# Mutating a minibinder against NDUFA2/B8

The target is the NDUFA2/B8 subunit of NADH:ubiquinone oxidoreductase from Moesziomyces.

Target sequence: MSANALTRAFPKALKEVRLHLCQTGQASAGARKFLESNYKPIKQSNPDVPFLVREASGTPARAFARFERGVEKRVELDGLSSADVEKKIGELLSSSA

Starting binder sequence: GAIRNLLGLDFYYLPRYDPELKQPVIEYFGMAEGPSKADIRAMERYLEEAEEDVKKGRISRKDFDDFKAALDRLR

Predicted starting complex, target first:
């Protein structure tokens, strides 16, 4: 029942979201909890935007947004709580160039 | 993979070696039950890039063939 930017329509310019995280490390725990809570709502609200996940042992948690004209932005998520991850990803996906 | 267990969902996915991280990774694409057209297009784009990784041994032939077969059934 979240009213955050993640459950609303993304900007048309947003073409792809990627999330990198470690499957077991504590520094990715917030990102994993974020994904657990938000993956399906995001896909339901924005089926036309791929949401790709990479699982890699020991990788710092990061999110990437690719926009039209090749513009790409990223945010560092490692060590953050799930609430802070949600906020940063929401800001990332709502920003445009 | 761990993401399937975390979410309780099946995904289209592809194990590969990541040369930047110098380790194996798993790339997860859309949910296996009802992928969107955008998810299918992302899989197509990745498949085009993956042929070189198969030649370089970063993706097994079996995993590539399984992924391609799954994609062919979707498009």
């Amino acid at each position: 029942m979240s009213a955050n930017a993640l459950t609303r329509a993304f900007p048309k310019a947003l073409k792809e979201v990627r999330l990198h995280l470690c499957q077991t490390g504590q520094a990715s725990a917030g990102a994993r909890k974020f994904l657990e809570s938000n993956y399906k709502p995001i896909k339901q609200s924005n089926p036309d935007v791929p949401f790709l996940v990479r699982e890699a042992s020991g990788t710092p948690a990061r999110a990437f947004a690719r926009f039209e004209r090749g513009v790409e932005k990223r945010v560092e998520l490692d060590g953050l709580s799930s609430a802070d991850v949600e906020k940063k990803i929401g800001e990332l996906l709502s920003s445009s160039a | 993979g761990a993401i399937r267990n975390l979410l309780g969902l099946d995904f289209y996915y592809l194990p590969r070696y990541d040369p930047e991280l110098k380790q194996p990774v798993i790339e997860y694409f859309g949910m296996a039950e009802g992928p969107s057209k955008a998810d299918i297009r992302a899989m197509e784009r990745y498949l085009e890039e993956a042929e070189e990784d198969v030649k370089k041994g970063r993706i097994s032939r079996k995993d590539f063939d399984d992924f391609k077969a799954a994609l062919d059934r979707l498009r």

However plausible they look, all the structures and binding effects here are computed predictions, not measurements.

## Gln23Arg and Glu27Asp

What happens if we mutate the binder's glutamine 23 to arginine and glutamate 27 to aspartate?

Result: The pair is predicted to boost binding and becomes the baseline, the design we build on. Arg23 keeps a hydrogen bond to the target's Ser57 backbone, and the shorter Asp27 keeps the salt bridge with target Arg54. The benefit may lie elsewhere, in new hydrogen bonds from binder Gly30 and Tyr46 to target Tyr39 and Glu16, respectively.

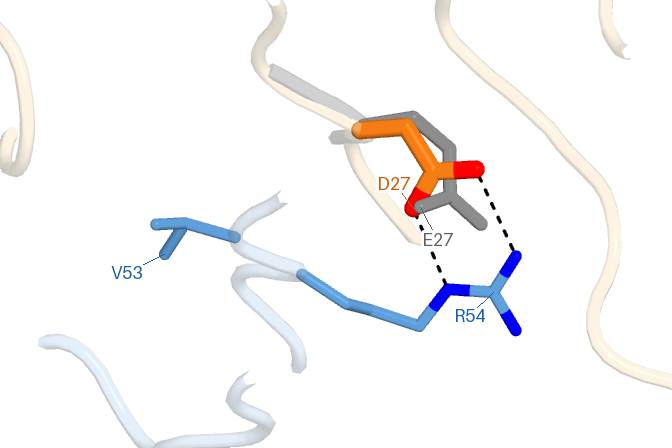
Glutamate 27 to aspartate, with the old side chain gray, the new one orange, and target Val53 and Arg54 blue. These views use one predicted model apiece and draw its polar contacts as dashes; the text goes by what most predictions agree on, which may be fewer bonds.

## Leu6His and Asp66Glu

How about leucine 6 to histidine, with aspartate 66 to glutamate?

Result: A boost in binding is predicted, and both mutations carry forward. Position 6 stops resting against target Glu36, and position 66 has no lasting target contact before or after, so the contacts leave this gain unexplained.

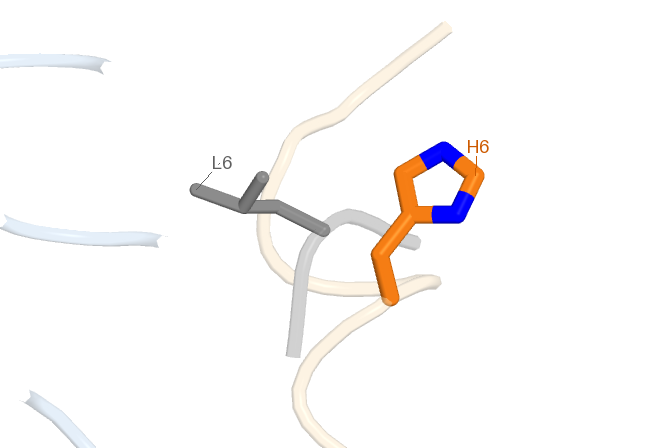
Leucine 6 to histidine, with the old binder overlaid on the new pose.

## Tyr28His and Gly30Glu

What follows from tyrosine 28 to histidine and glycine 30 to glutamate?

Result: This candidate is predicted to diminish binding sharply, so the baseline stays. Binder Tyr28 had paired its backbone with target Val53 and hydrogen-bonded to target Glu55, packing against both. In a different pose, His28 only grazes target Tyr39 and Lys43, and position 30 loses its backbone bond to Tyr39.

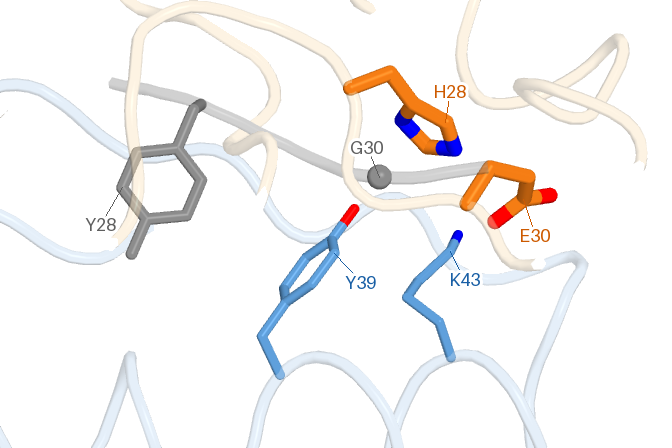
Tyrosine 28 to histidine and glycine 30 to glutamate near target Tyr39 and Lys43, old binder overlaid on the new pose.

## Ala2Phe and Glu20Pro

Where do alanine 2 to phenylalanine and glutamate 20 to proline take us?

Result: Predicted binding diminishes greatly, and neither is kept. Phe2 finds no stable partner, and proline cannot maintain Glu20's salt bridge with target Arg62. Proline may also constrain its loop, perhaps contributing to the accompanying shift in pose.

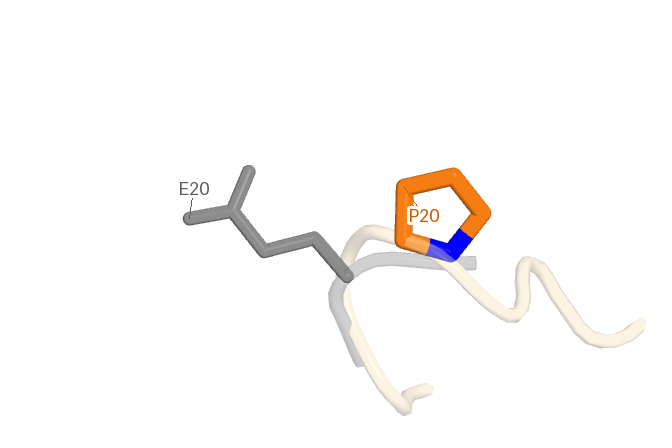
Glutamate 20 to proline, with the old binder overlaid on the new pose.

## Ala2Arg, Ile3His and Val25Met

What would you expect from alanine 2 to arginine, isoleucine 3 to histidine and valine 25 to methionine?

Result: Together they are predicted to diminish binding severely, and are dropped. Met25 reaches target Ala56 as the pose shifts, but His3 gives up isoleucine's packing against target Arg32, Leu35 and Glu55. Uncovering that partly hydrophobic patch is a plausible cost.

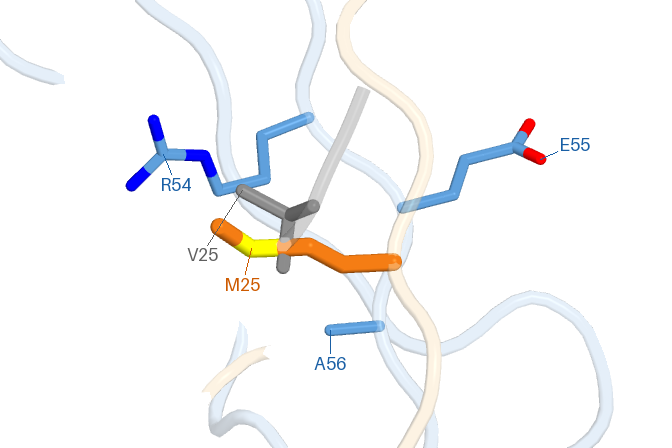
Valine 25 to methionine beside target Arg54, Glu55 and Ala56.

## Tyr28Phe and Asp39Met

And if we change tyrosine 28 to phenylalanine and aspartate 39 to methionine?

Result: The baseline stands, since the pair is predicted to diminish binding steeply. Phe28 retains the backbone pairing and packing but, lacking a hydroxyl, loses the hydrogen bond to target Glu55. Met39 trades a salt bridge with target Lys43 for contact with target Pro50 and Leu52. Either polar loss could matter.

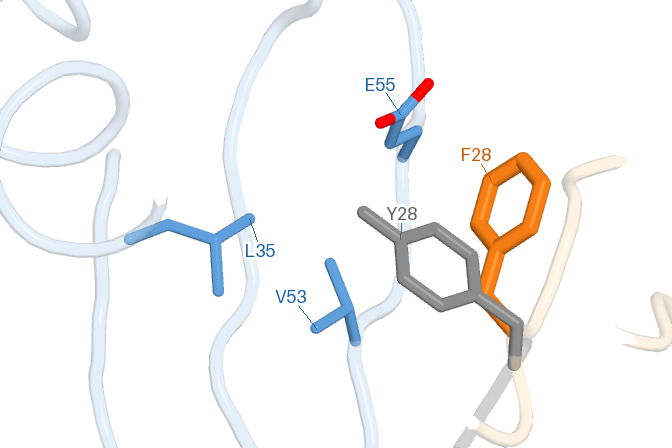
Tyrosine 28 to phenylalanine among target Leu35, Val53 and Glu55.

## Val25Phe, Ala32Gln and Tyr46Trp

How do valine 25 to phenylalanine, alanine 32 to glutamine and tyrosine 46 to tryptophan fare?

Result: They are predicted to diminish binding and are set aside. Phe25 adds contact with target Ala56, but Trp46 loses the hydrogen bond to target Glu16. The pose moves, possibly to fit the larger rings, and salt bridges to target Arg54 and Arg62 break.

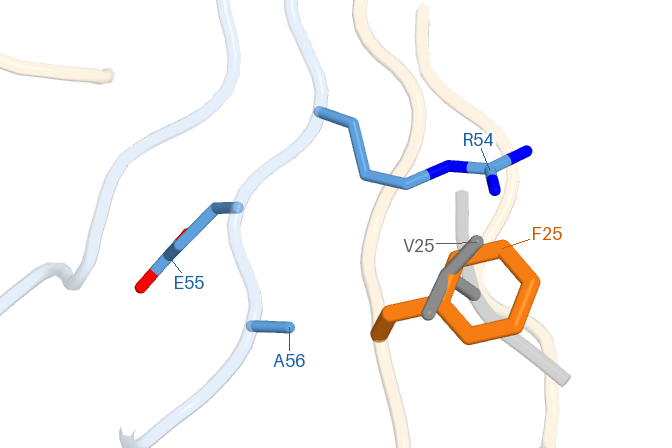
Valine 25 to phenylalanine beside target Arg54, Glu55 and Ala56.

## Asp18Trp and Arg23Trp

What about aspartate 18 to tryptophan together with arginine 23 to tryptophan?

Result: Modelled binding is much diminished, so we keep the baseline. Asp18's salt bridge to target Arg54 and Arg23's hydrogen bond to target Ser57 both disappear as the pose shifts. Bulky rings seem poor substitutes for these polar links.

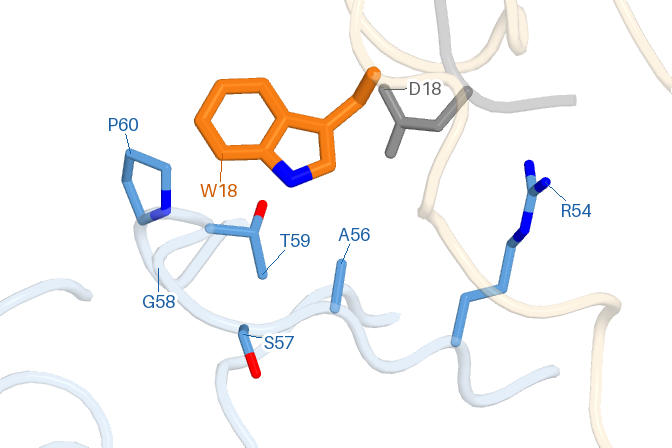
Aspartate 18 to tryptophan near target Arg54, Ala56 and Thr59.

## Leu7Glu and Tyr46Arg

Which way do leucine 7 to glutamate and tyrosine 46 to arginine move the prediction?

Result: Predicted binding is about unchanged, and the baseline remains. Arg46 forms a salt bridge with target Glu16 but sits near target Arg18. Glu7 lies against the target's helix, close to the similarly charged Glu36. Attraction and repulsion may roughly cancel in the shifted pose.

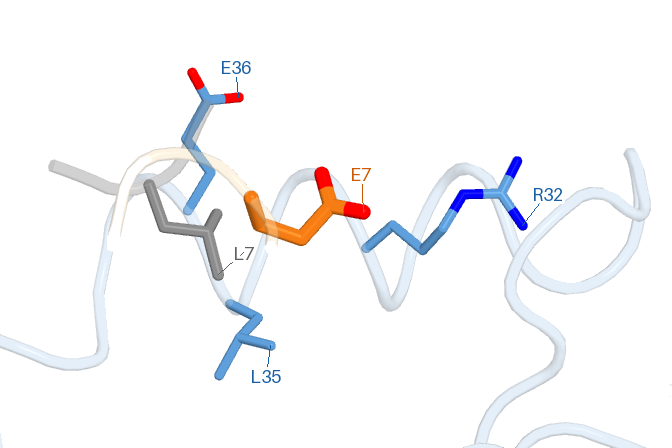
Leucine 7 to glutamate near target Arg32, Leu35 and Glu36, old binder overlaid on the new pose.

## Val25Glu, Tyr28Met and Tyr46Leu

What comes of valine 25 to glutamate, tyrosine 28 to methionine and tyrosine 46 to leucine?

Result: The candidate is predicted to diminish binding heavily and is discarded. Replacing the tyrosines removes their hydrogen bonds to target Glu55 and Glu16, while position 25 moves from target Arg54 to Ala56. Binder Asp18 also loses its bridge to Arg54, so no single cause stands out.

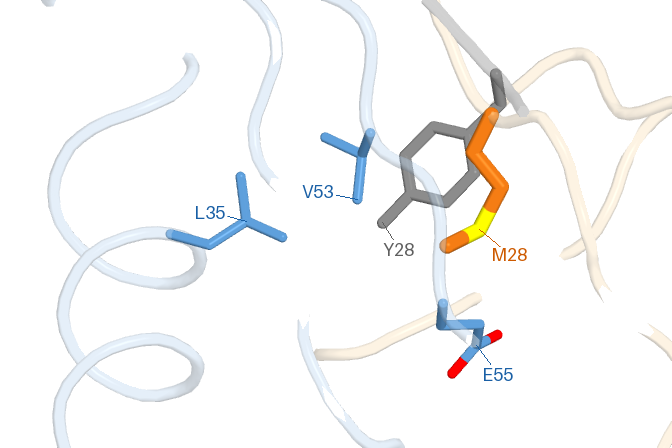
Tyrosine 28 to methionine among target Leu35, Val53 and Glu55.

## Arg16Pro and Gly30Asn

What is your guess for arginine 16 to proline and glycine 30 to asparagine?

Result: Binding is predicted to diminish sharply, and neither carries forward. The contacts do not explain it: Pro16 removes a positive charge near target Arg54, and Asn30 keeps the backbone bond to target Tyr39 while adding packing. Proline, lacking a backbone NH, may disrupt the binder's second strand.

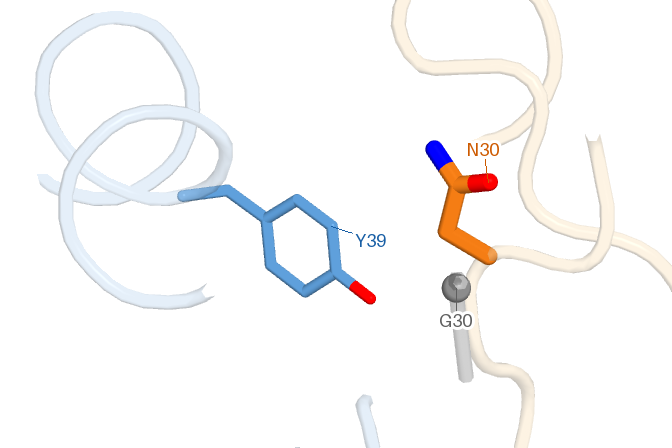
Glycine 30 to asparagine beside target Tyr39.

## His6Leu, Leu7Ala and Met31Leu

How does the binder respond to histidine 6 to leucine, leucine 7 to alanine and methionine 31 to leucine?

Result: These mutations are predicted to boost binding, giving a new baseline. The pose shifts, and the restored Leu6 settles against target Leu35 and Val53, where histidine had no lasting contact. Ala7 meets target Leu35 and Glu36, while Leu31 lies against target Tyr39 and Lys40. Better hydrophobic coverage probably helps, though no mutation can be credited alone.

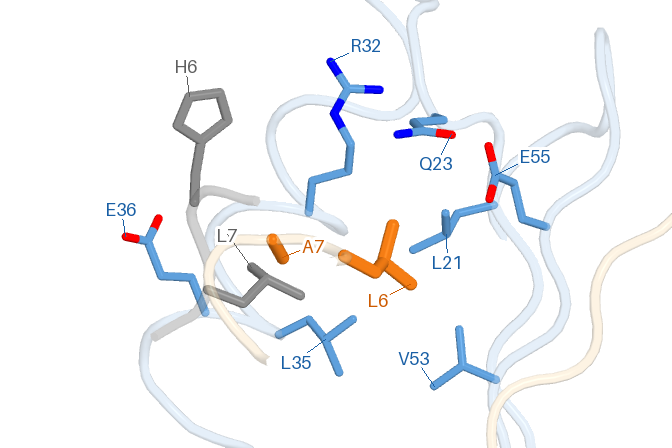
Leucine 7 to alanine and histidine 6 to leucine near target Leu35, Glu36 and Val53, old binder overlaid on the new pose.

## Leu9Met and Ile26Thr

What do leucine 9 to methionine and isoleucine 26 to threonine do?

Result: They leave predicted binding roughly level and are not adopted. Met9 covers target Leu35, Tyr39 and Lys40 as leucine did, and Thr26 keeps the backbone bond to target Glu55 while losing its packing. Binder Tyr28 also loses its hold on Glu55, suggesting that its hydrogen bond is not always essential.

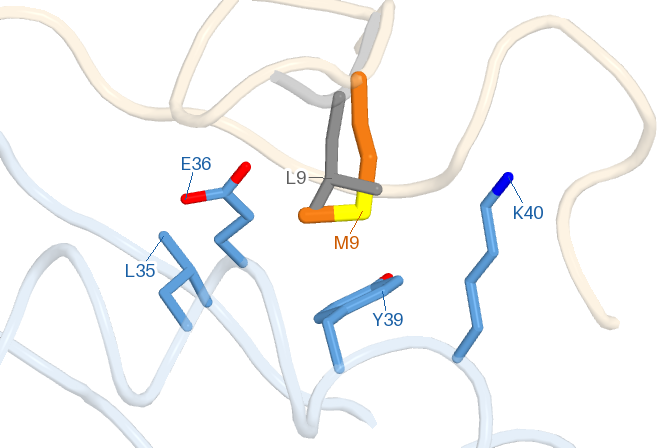
Leucine 9 to methionine against target Leu35, Tyr39 and Lys40.

## Leu31Tyr and Ala38Tyr

What if we try leucine 31 to tyrosine and alanine 38 to tyrosine?

Result: The prediction is diminished binding, so the baseline holds. Tyr31 merely brushes target Tyr39, and Tyr38 touches the same target residues as alanine, Asp48 and Pro50. Binder Glu33 and Ser36 lose their links to target Lys40 and Lys43, suggesting that the rings displace this binder loop.

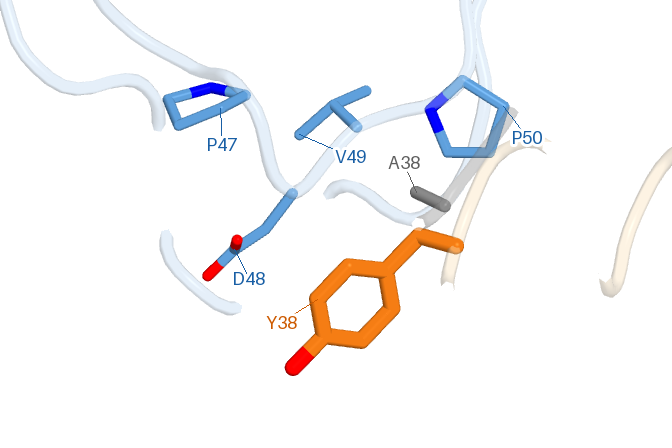
Alanine 38 to tyrosine beside the target loop from Pro47 to Pro50.

## Leu6Trp, Ile26Tyr and Arg45Tyr

How would you judge leucine 6 to tryptophan, isoleucine 26 to tyrosine and arginine 45 to tyrosine?

Result: This set is predicted to diminish binding greatly and is dropped. Tyr26 preserves isoleucine's contacts, but Trp6 leaves target Leu35 and Val53 for mostly polar neighbours, and Tyr45 forfeits the salt bridge to target Glu16. Either change could be costly.

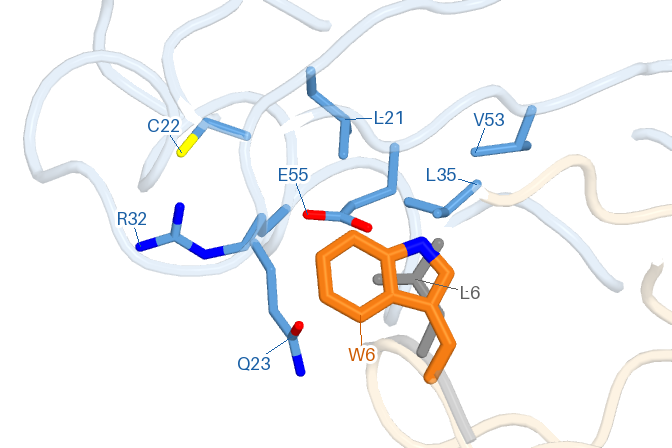
Leucine 6 to tryptophan among target Leu21, Gln23, Arg32 and Glu55.

## Ile26Leu and Phe29Arg

Where do isoleucine 26 to leucine and phenylalanine 29 to arginine leave us?

Result: Computed binding diminishes steeply, and we stay with the baseline. Leu26 keeps its contacts with target Glu55, while Arg29 reaches target Leu52 but brings positive charge near target Arg54. That repulsion may contribute, as may lost packing against target Pro47 and Pro50.

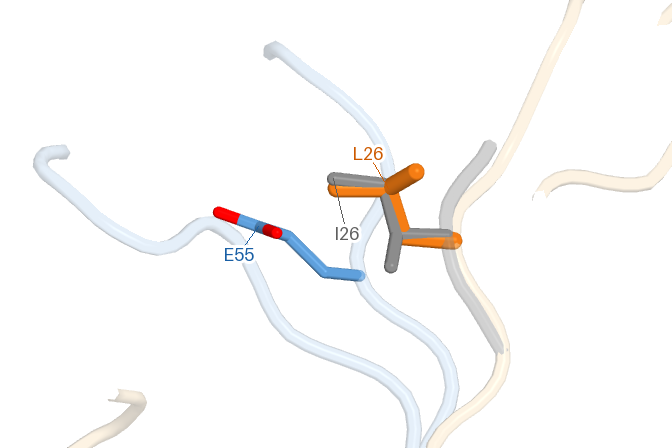
Isoleucine 26 to leucine beside target Glu55.

## Arg4Lys and Tyr46Phe

What happens with arginine 4 to lysine and tyrosine 46 to phenylalanine?

Result: Binding is predicted to stay much the same, and the baseline is retained. Lys4 loses the hydrogen bond to target Gln23, while Phe46 rests on target Leu52 as tyrosine did. Neither that bond nor the hydroxyl appears crucial here.

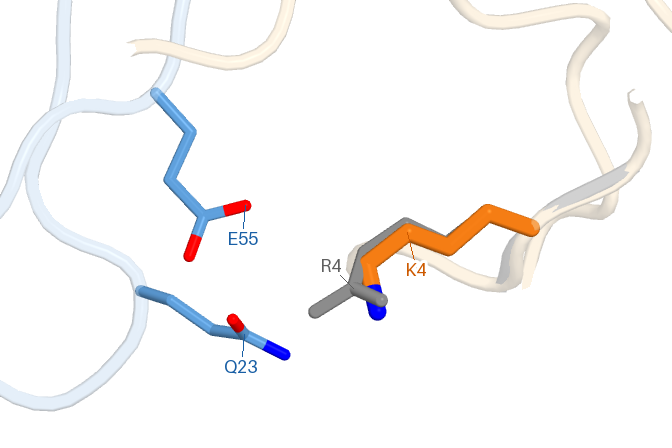
Arginine 4 to lysine near target Gln23 and Glu55.

## The overall best design

The best candidate emerges from histidine 6 to leucine, leucine 7 to alanine and methionine 31 to leucine. It differs from the start by Ala7, Arg23, Asp27, Leu31 and Glu66, which together are predicted to boost binding greatly.

Final binder sequence: GAIRNLAGLDFYYLPRYDPELKRPVIDYFGLAEGPSKADIRAMERYLEEAEEDVKKGRISRKDFDEFKAALDRLR

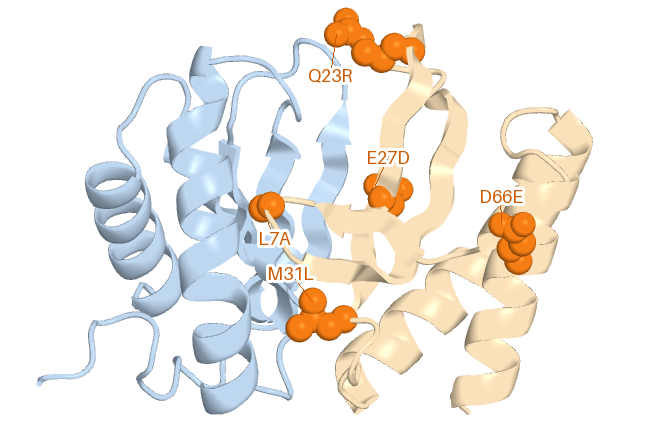
The whole final complex, target pale blue and binder pale orange, with side chains that differ from the start as orange spheres.

## What does this target want from a binder?

The predictions favor a binder strand that pairs with the target's own, joining binder positions 26 and 28 to the backbones of target Glu55 and Val53. Tyrosine looks safest at 28: every candidate replacing it fares far worse, although each carries other mutations too.

Against the target's Leu35 and Tyr39 surface, they favor hydrophobic side chains: binder Leu6, Ala7, Leu9, Phe11 and Leu31. Around these, they favor complementary charges, with binder Asp18 and Asp27 facing target Arg54, binder Glu33 and Asp39 facing target Lys40 and Lys43, and binder Arg45 facing target Glu16.

Binder position 9 appears to tolerate methionine, and 46 phenylalanine or arginine. What to avoid is less certain, because mutations come in groups, but the predictions lean against trading salt bridges for hydrophobic bulk, adding large rings at binder positions 6, 25, 31 or 38, putting proline at 16 or 20, and bringing more positive charge near target Arg54.